Design review of an antibody Fv against a Neiella DksA C4-type domain-containing protein

The starting design is an antibody Fv that sits against a mostly helical surface of a DksA C4-type domain-containing protein from Neiella. All structures and effects on binding described here are computed, not measured.

Target sequence: MVTKQHSAQLERFKKTLESEHQLLIADLAMALTSIETETSRNVLANLKALSCDELVELLADEECPEINRTLKRLRAVDASLCQTELGLYGFCADCEKAIELDMLQRDATQQRCYACDQIHRHVKKNNKRILL

Starting design: VH: QVQLKESGPGLVAPSQSLSITCTVSGFSLTYSVVSWIRQPPGKGLEWLGVIYSVGLKFYNSAFLSRLSISKDNSKSQVFLKMNSLQTDDTAIYYCVRIGSYWLDVWGAGTTVTVSS VL: DVLMTQTPLSLPVSLGDQASISCRSSQSLPEGFAFSSREWYLQKPGQSPQLLIYKVSNRASGVPDRFSGSGSGTDFTLKINRVEAEDLGLYYCFQSQPNSFTFGGGTKLEIK

A model of the two together, with the target as the first chain:
Amino acid sequence: MVTKQHSAQLERFKKTLESEHQLLIADLAMALTSIETETSRNVLANLKALSCDELVELLADEECPEINRTLKRLRAVDASLCQTELGLYGFCADCEKAIELDMLQRDATQQRCYACDQIHRHVKKNNKRILL
Amino acid sequence: QVQLKESGPGLVAPSQSLSITCTVSGFSLTYSVVSWIRQPPGKGLEWLGVIYSVGLKFYNSAFLSRLSISKDNSKSQVFLKMNSLQTDDTAIYYCVRIGSYWLDVWGAGTTVTVSS
Amino acid sequence: DVLMTQTPLSLPVSLGDQASISCRSSQSLPEGFAFSSREWYLQKPGQSPQLLIYKVSNRASGVPDRFSGSGSGTDFTLKINRVEAEDLGLYYCFQSQPNSFTFGGGTKLEIK
């Protein structure tokens, strides 16, 4: 059962994500304005109608690290917003337990609880040792 | 020829509203970002707000309650509306295009005097 | 909102002097945005401001190499190696990010 405090926390995270989404769209729009290609103008004219996956595909050939960084963050924010609509926000993608509040406060797009995040980072570290 | 031209009322009484129209030429508002900036007499530049090509808007928090920016892409016009004018709102008001450099093309400005 | 504190407010110089103008922001330049900058503008009487420096240290096209910008975090500086008469006027520091644009209070560079 959702408590009053839990519902208020969810609403604050949703507002944070929505605000960042708008900032990332504005950031992308300005970067596209600077490129001045037919592709960038077409994407810019249709920006509100394009999904993040479509944006990544259409801009894949652009050699602009700033755009790539913005698209990566936008994808994370959009995924988290989708999770709020589905009732899945704040649950670990690996173990389905609640993600710690302080992890979500540090980064509202966090997908793993502390324990699963540590396991994930440990596996990546060991894989790098094996390959060497 | 990239140009921005502000058209405003000149003189406005206190407590009334200001409406300024920025007409642009030589570029398309569909692909462009425009900001409003003012300069009170003998004082520094003050950012008011921005409207992005996609219609997203952001405002200086000091003006958020009384400022509105909009545009009409087909008419090549950007609009500034400010409510509840006071005498310290007397300034030159500029519309400015944001390009490869942040504030790359400025209008000539329009002077608005708020006086009884 | 980001506040920009610019010093000095007035900077009297002799021609040929080195000039230095400082700006301090209330927040560090945010990471992760493609569109954020720290800039310097020069405004001469009766003219619109003209860009001198963008992204902290890059000179705009046509700006002489006697102008240089530097800084990190919350502090950044404009230097003029040898002031010429055409350099006199009002200097503004400026910060930008997608939702916020802020000018410093301005510095009048003038003859002693």

Numbering runs sequentially along each chain and follows no antibody scheme. Binder residues are marked heavy or light.

Much of the Fv rests on the target helix that includes Q22 through M30. In CDR-H2, heavy L56 lies against target Q22, I25 and A26, heavy F58 against L23 and A26, and heavy Y52 against A26 and M30. Heavy V33, heavy I98 and light F35 also surround target M30. Light F33 covers target L23 and D27, light N99 meets L23 and light P98 meets D27, while light A34 and F35 make backbone hydrogen bonds to D27. Elsewhere, heavy T30, Y31 and V54 line the target stretch from R41 to K48, and light A34 touches target E66.

1. Next to the starting design, which is the first parent sequence, the heavy S53I + light F33I variant is predicted to bind far worse. In the parent, heavy S53 only grazes target A29 and L44, while light F33 lies on L23 and D27. The variant cannot be placed reliably on the target. Either the loss of the ring or the added bulk at heavy 53 could be responsible.

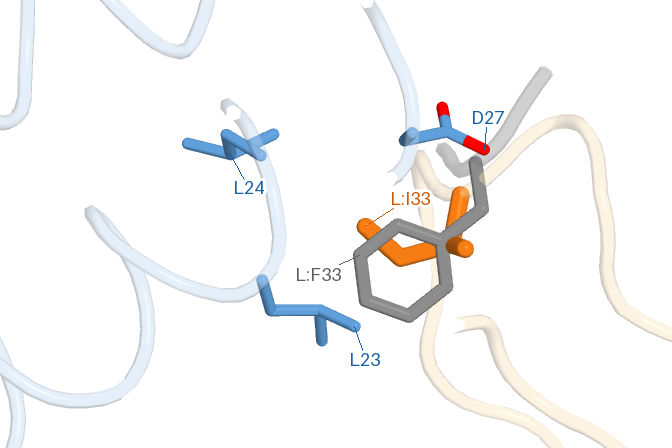
Light F33I, with the old side chain in gray, the new one in orange and target L23, L24 and D27 in blue. The close-ups each come from a single predicted structure, whose polar contacts are dashed; the text goes by what most predictions agree on, which may be fewer bonds.

2. The light F33L variant is predicted to bind about as well as the parent sequence. Leucine keeps the contacts with target L23 and D27, which suggests that this CDR-L1 position does not need an aromatic ring. Nearby, target L23 gains light P98 as a partner and loses heavy F58. The mutation is not carried forward.

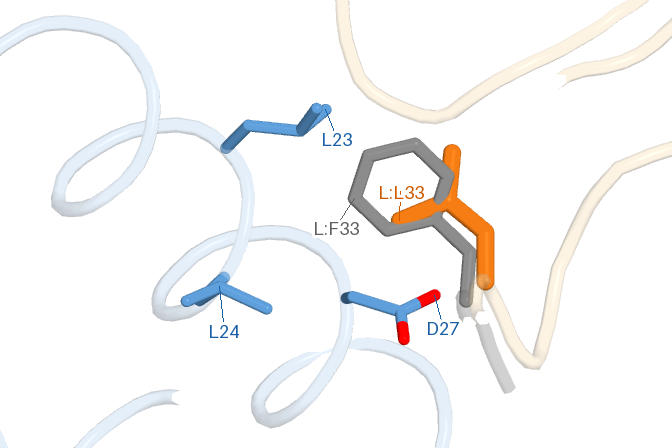
Light F33L beside target L23, L24 and D27.

3. Applied to this binder, light F33S is predicted to be highly detrimental to binding. No dependable bound arrangement emerges. Serine is small and polar, and probably cannot cover target L23 and D27 as phenylalanine and leucine do. Light F33 stays.

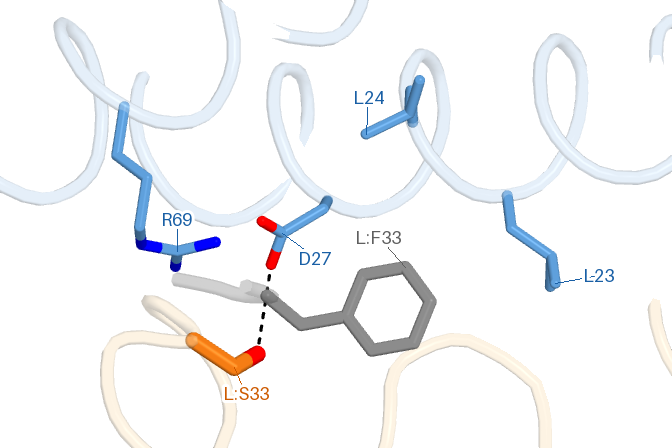
Light F33S with target L23, L24, D27 and R69.

4. Compared with the parent sequence, the heavy G99K variant is expected to bind better. The glycine in CDR-H3 hardly reaches target M30 and S34, whereas lysine extends to E36, in a target loop, and forms a salt bridge. Heavy Y101 also gains contact with target M30. Pairing a long, positive side chain with a previously unengaged acid is the likely benefit. This variant becomes the parent sequence.

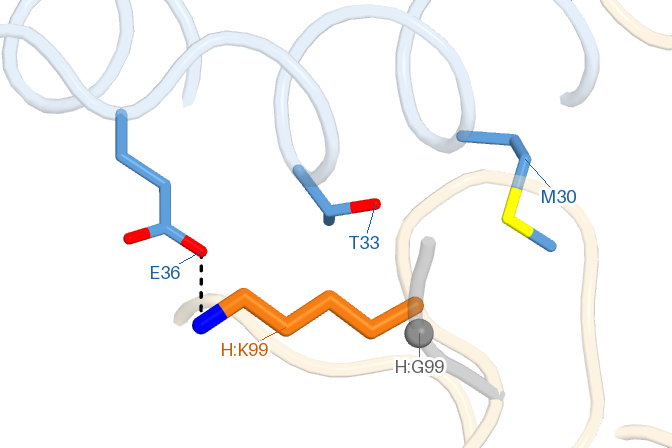
Heavy G99K with target M30, T33 and E36.

5. The heavy Y52K variant is predicted to bind far worse. Tyrosine lies across target A26 and M30, and with lysine the Fv has no convincing placement. A broad ring plausibly suits this nonpolar patch better than a flexible chain whose charge is costly to bury. Heavy Y52 is retained.

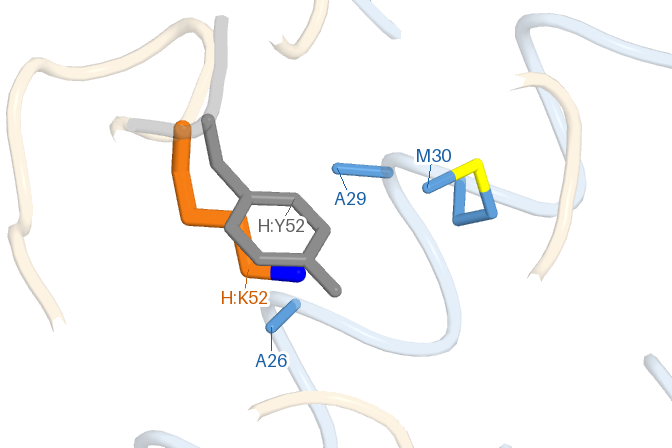
Heavy Y52K laid onto the parent's pose, near target A26, A29 and M30.

6. In this binder, light P98F is predicted to be very damaging to binding. The CDR-L3 proline rests against target D27, and the variant's contacts cannot be assigned with confidence. Phenylalanine adds considerable bulk and removes proline's restraint on the backbone, either of which might disturb the fit. The parent sequence is unchanged.

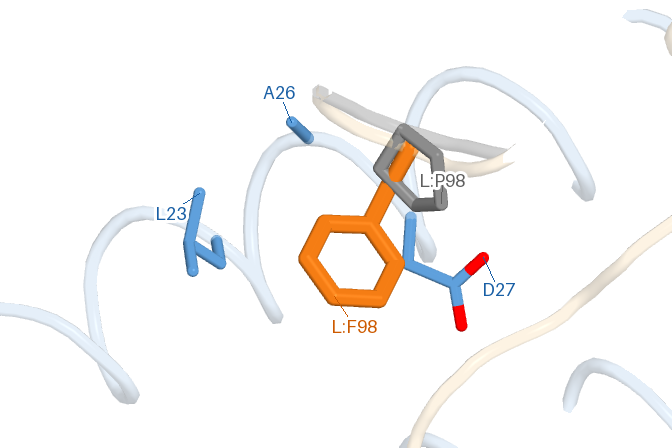
Light P98F beside target L23, A26 and D27.

7. Next to the parent sequence, the light F35G variant is modelled as binding about equally well. The backbone hydrogen bond to target D27 survives, but the ring's contact with M30 goes. Meanwhile heavy K99 gains contact with target T33, and heavy S100 forms hydrogen bonds to T33 and S34. These gains may offset the loss, or the ring may contribute little. The mutation is not kept.

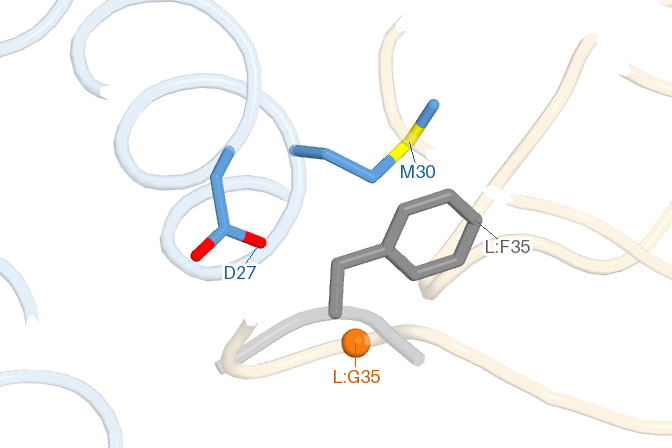
Light F35G with target D27 and M30.

8. The light P98I variant is expected to bind worse. Isoleucine touches target L23 and A26 as well as D27, and heavy S100 gains a hydrogen bond to target S34, so the contacts do not explain the decline. One possibility is that proline's control of loop shape is worth more than the extra packing. Light P98 stays.

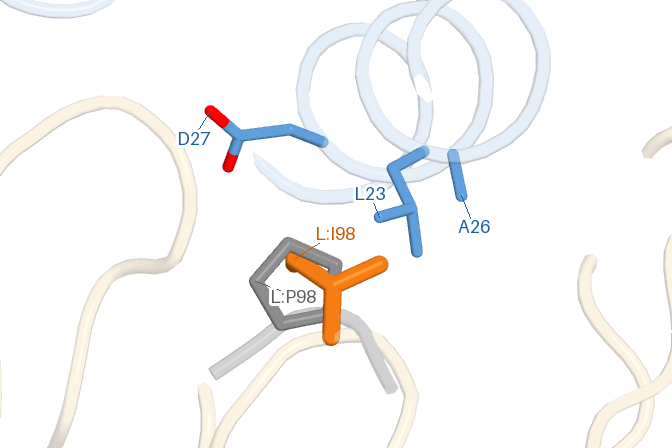
Light P98I beside target L23, A26 and D27.

9. Applied together, light F33N + light N99I are predicted to be strongly detrimental to binding. In the parent sequence, light F33 covers target L23, L24 and D27, and light N99 touches L23. The variant yields no trustworthy complex and is set aside. A small polar residue at light 33 recalls round 3, although the effect of light N99I cannot be separated from it.

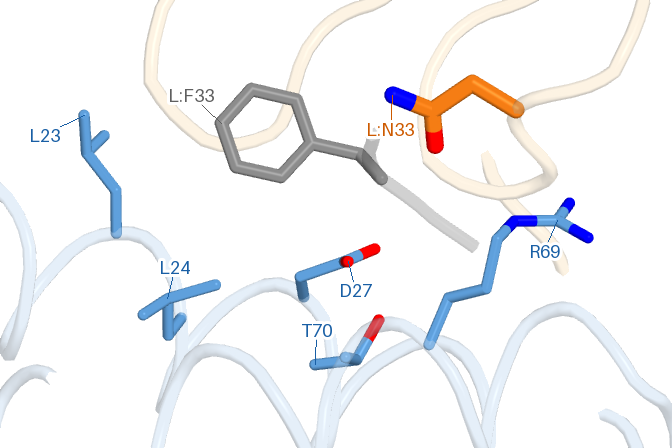
Light F33N laid onto the parent's pose, with target L23, L24, D27, R69 and T70.

10. Against the parent sequence, the heavy F58Y + light P98L variant is computed to bind far worse. Heavy F58 sits on target L23 and A26, but tyrosine only skims these and Q22. Leucine at light 98 reaches target L23 in addition to D27, yet the Fv shifts, separating light F33 from D27 and light F35 from M30. Both mutations add bulk near target L23, so crowding is a plausible cause. Neither is kept.

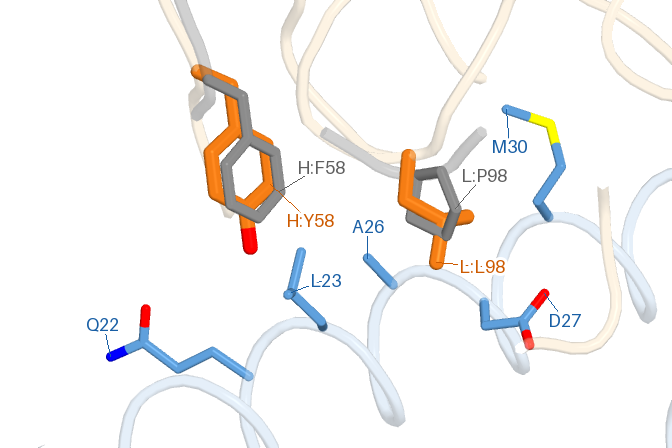
Light P98L and heavy F58Y with target Q22, L23, A26, D27 and M30.

11. The heavy Y31W + heavy S100A variant is predicted to bind better. In the current parent, heavy Y31 rests on target L44, while the larger tryptophan spans both L44 and R41. Heavy S100 scarcely meets target T33 and S34, whereas alanine makes a backbone hydrogen bond to T33 and lies against S34. Heavy Y101 loses its contact with target M30. The wider ring, the closer fit of CDR-H3 or both may account for the gain, and both mutations enter the parent sequence.

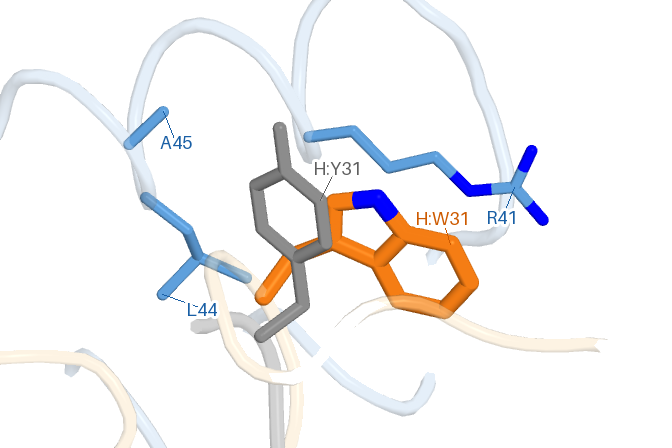
Heavy Y31W with target R41, L44 and A45.

12. In this binder, heavy I98T + heavy Y101D is predicted to be severely detrimental to binding. Heavy I98 contacts target M30 in the parent, and heavy Y101 just brushes E66. The variant's position on the target is uncertain. Threonine offers the methionine less nonpolar surface, and aspartate could repel the glutamate, but this round tests neither idea alone. The pair is dropped.

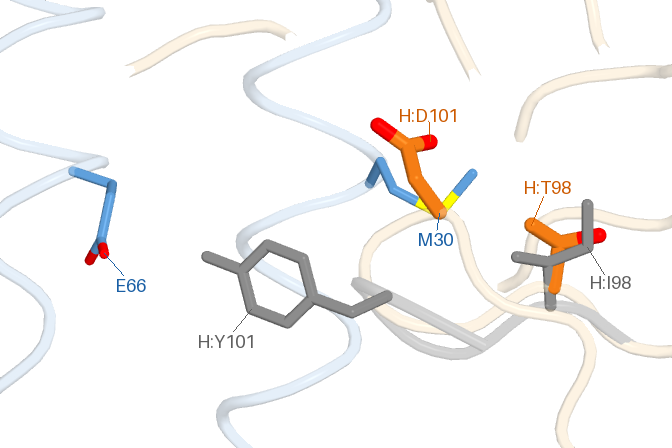
Heavy Y101D and heavy I98T laid onto the parent's pose, near target M30 and E66.

13. Relative to the parent sequence, the heavy A100L + light P98L variant is expected to bind far worse. Heavy A100 fits against target T33 and S34, and light P98 against D27, but no reliable arrangement is found with the two leucines. Each replaces a compact residue close to the helix and may crowd it. The parent sequence stands.

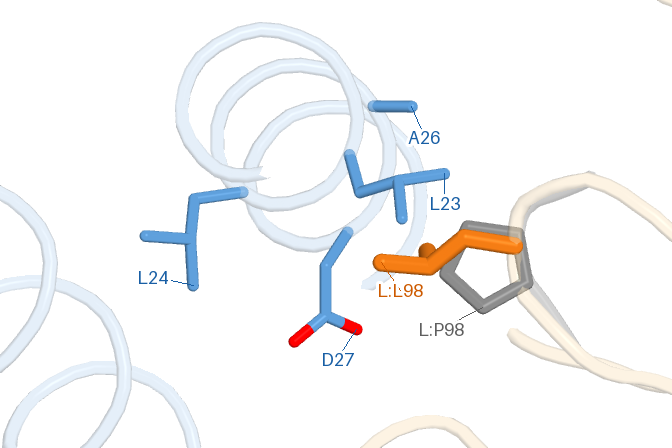
Light P98L laid onto the parent's pose, with target L23, L24, A26 and D27.

14. The heavy I98P + light A34E variant is modelled as binding worse. Glutamate at light 34 keeps the contacts with target D27 and E66 and adds a salt bridge to R69. Proline at heavy 98 still touches target M30, and heavy W102 joins it. However, heavy V33 and Y52 lose M30, and heavy K99 loses its salt bridge to target E36. Proline may reshape CDR-H3 at a cost the new charge pair does not repay, though neither mutation is tested alone. Both are left behind.

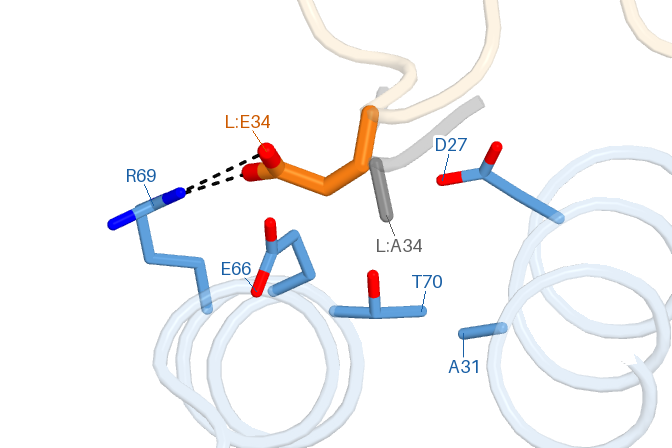
Light A34E with target D27, A31, E66, R69 and T70.

15. Applied to the parent sequence, heavy K99T + heavy A100L is predicted to be very harmful to binding. Threonine, short and uncharged, gives up the salt bridge to target E36 and only grazes M30. Leucine contacts target M30 and S34 but lacks alanine's backbone hydrogen bond to T33, and heavy L56 loses target Q22. The added nonpolar contact appears to be a poor exchange for these polar links, and the variant is not adopted.

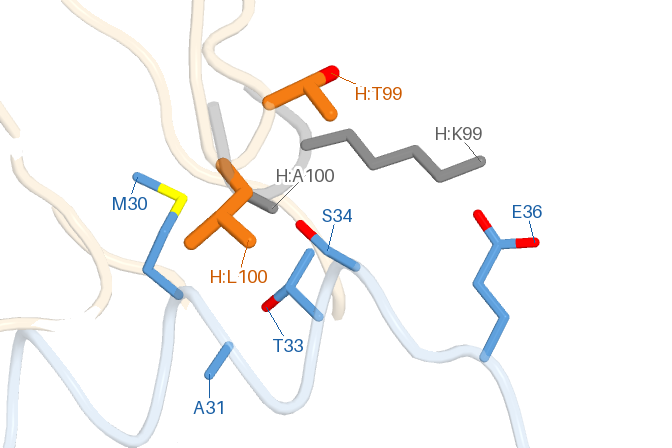
Heavy A100L and heavy K99T with target M30, A31, T33, S34 and E36.

16. Next to the parent sequence, the heavy V54N + heavy A100G variant is predicted to bind better. Asparagine stays against target L47 and K48 without valine's backbone hydrogen bond to K48. Glycine keeps the bond to target T33 and gives up S34. Around them, heavy T30 gains a backbone-to-backbone hydrogen bond with target A45, heavy S53 bonds to the backbone of target L44, and heavy Y52 reaches target A29. Heavy V33 loses target M30, and heavy L56 loses target I25. The benefit may therefore come indirectly, from how the neighbouring residues settle. Both mutations are carried forward.

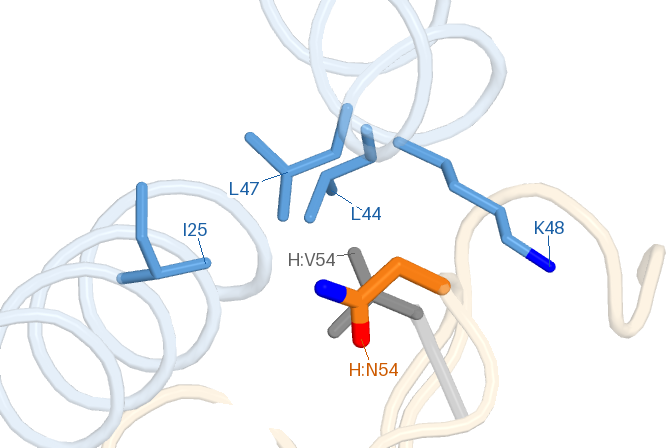
Heavy V54N with target I25, L44, L47 and K48.

17. The heavy T30I + heavy Y101L variant is expected to bind far worse. In the parent sequence, heavy T30 both touches and hydrogen bonds to target A45, and heavy Y101 again lies on M30. The variant has no well-defined binding mode. Isoleucine could in principle keep a backbone bond, so altered loop packing or the loss of the tyrosine ring may be involved, but the cause is unresolved. Neither mutation is kept.

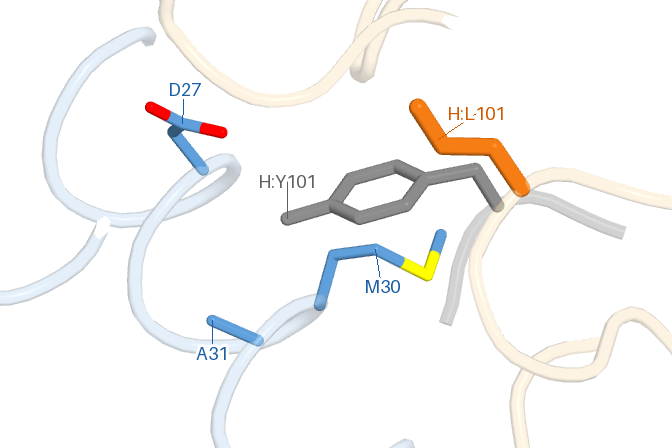
Heavy Y101L with target D27, M30 and A31.

The best design overall is the one from round 16, which is predicted to bind far better than the start and has a confidently modelled interface. Its net mutations are heavy Y31W + V54N + G99K + S100G, and the light chain is unchanged.

Final design: VH: QVQLKESGPGLVAPSQSLSITCTVSGFSLTWSVVSWIRQPPGKGLEWLGVIYSNGLKFYNSAFLSRLSISKDNSKSQVFLKMNSLQTDDTAIYYCVRIKGYWLDVWGAGTTVTVSS VL: DVLMTQTPLSLPVSLGDQASISCRSSQSLPEGFAFSSREWYLQKPGQSPQLLIYKVSNRASGVPDRFSGSGSGTDFTLKINRVEAEDLGLYYCFQSQPNSFTFGGGTKLEIK

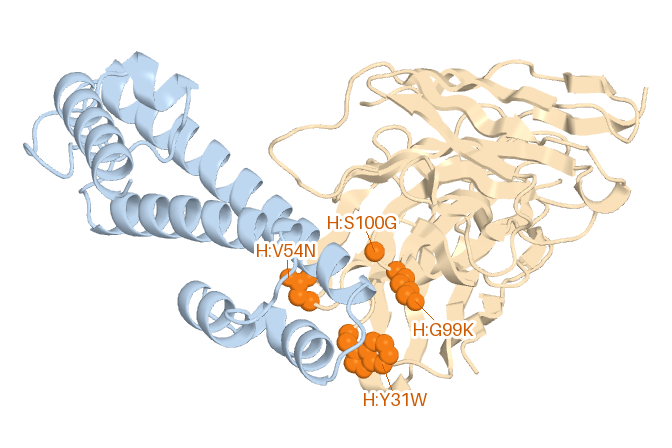
The whole final complex, with the target in pale blue, the binder in pale orange and the side chains that differ from the start as orange spheres.

Against this target, the predictions favor nonpolar cover along the helix from L23 to M30. Heavy Y52 and Y101 supply rings at target M30, while heavy F58 and light F33 cover L23. Light 33 accepts phenylalanine or leucine, but variants with small polar residues fare badly, as does the paired variant with isoleucine. Light 98 does best as proline among the residues tried, whereas light 35 can lose its ring at little predicted cost.

Beyond that patch, the predictions favor lysine at heavy 99 to pair with target E36, the one gain traced to a single mutation. They also favor alanine or glycine at heavy 100, with a backbone hydrogen bond to target T33. Along target R41 to K48, the preferred design has tryptophan at heavy 31, asparagine at heavy 54 and hydrogen bonds from heavy T30 and S53 to the target backbone. The support for the choices at heavy 31, 54 and 100 comes only from paired mutations.

The predictions argue against lysine at heavy 52 and bulky replacements at light 98. Less directly, they disfavor leucine at heavy 100, threonine or proline at heavy 98, and removing the ring at heavy 101. Added contacts alone do not ensure better predicted binding, so any new one should be weighed against what it disturbs around target D27, M30 and E36.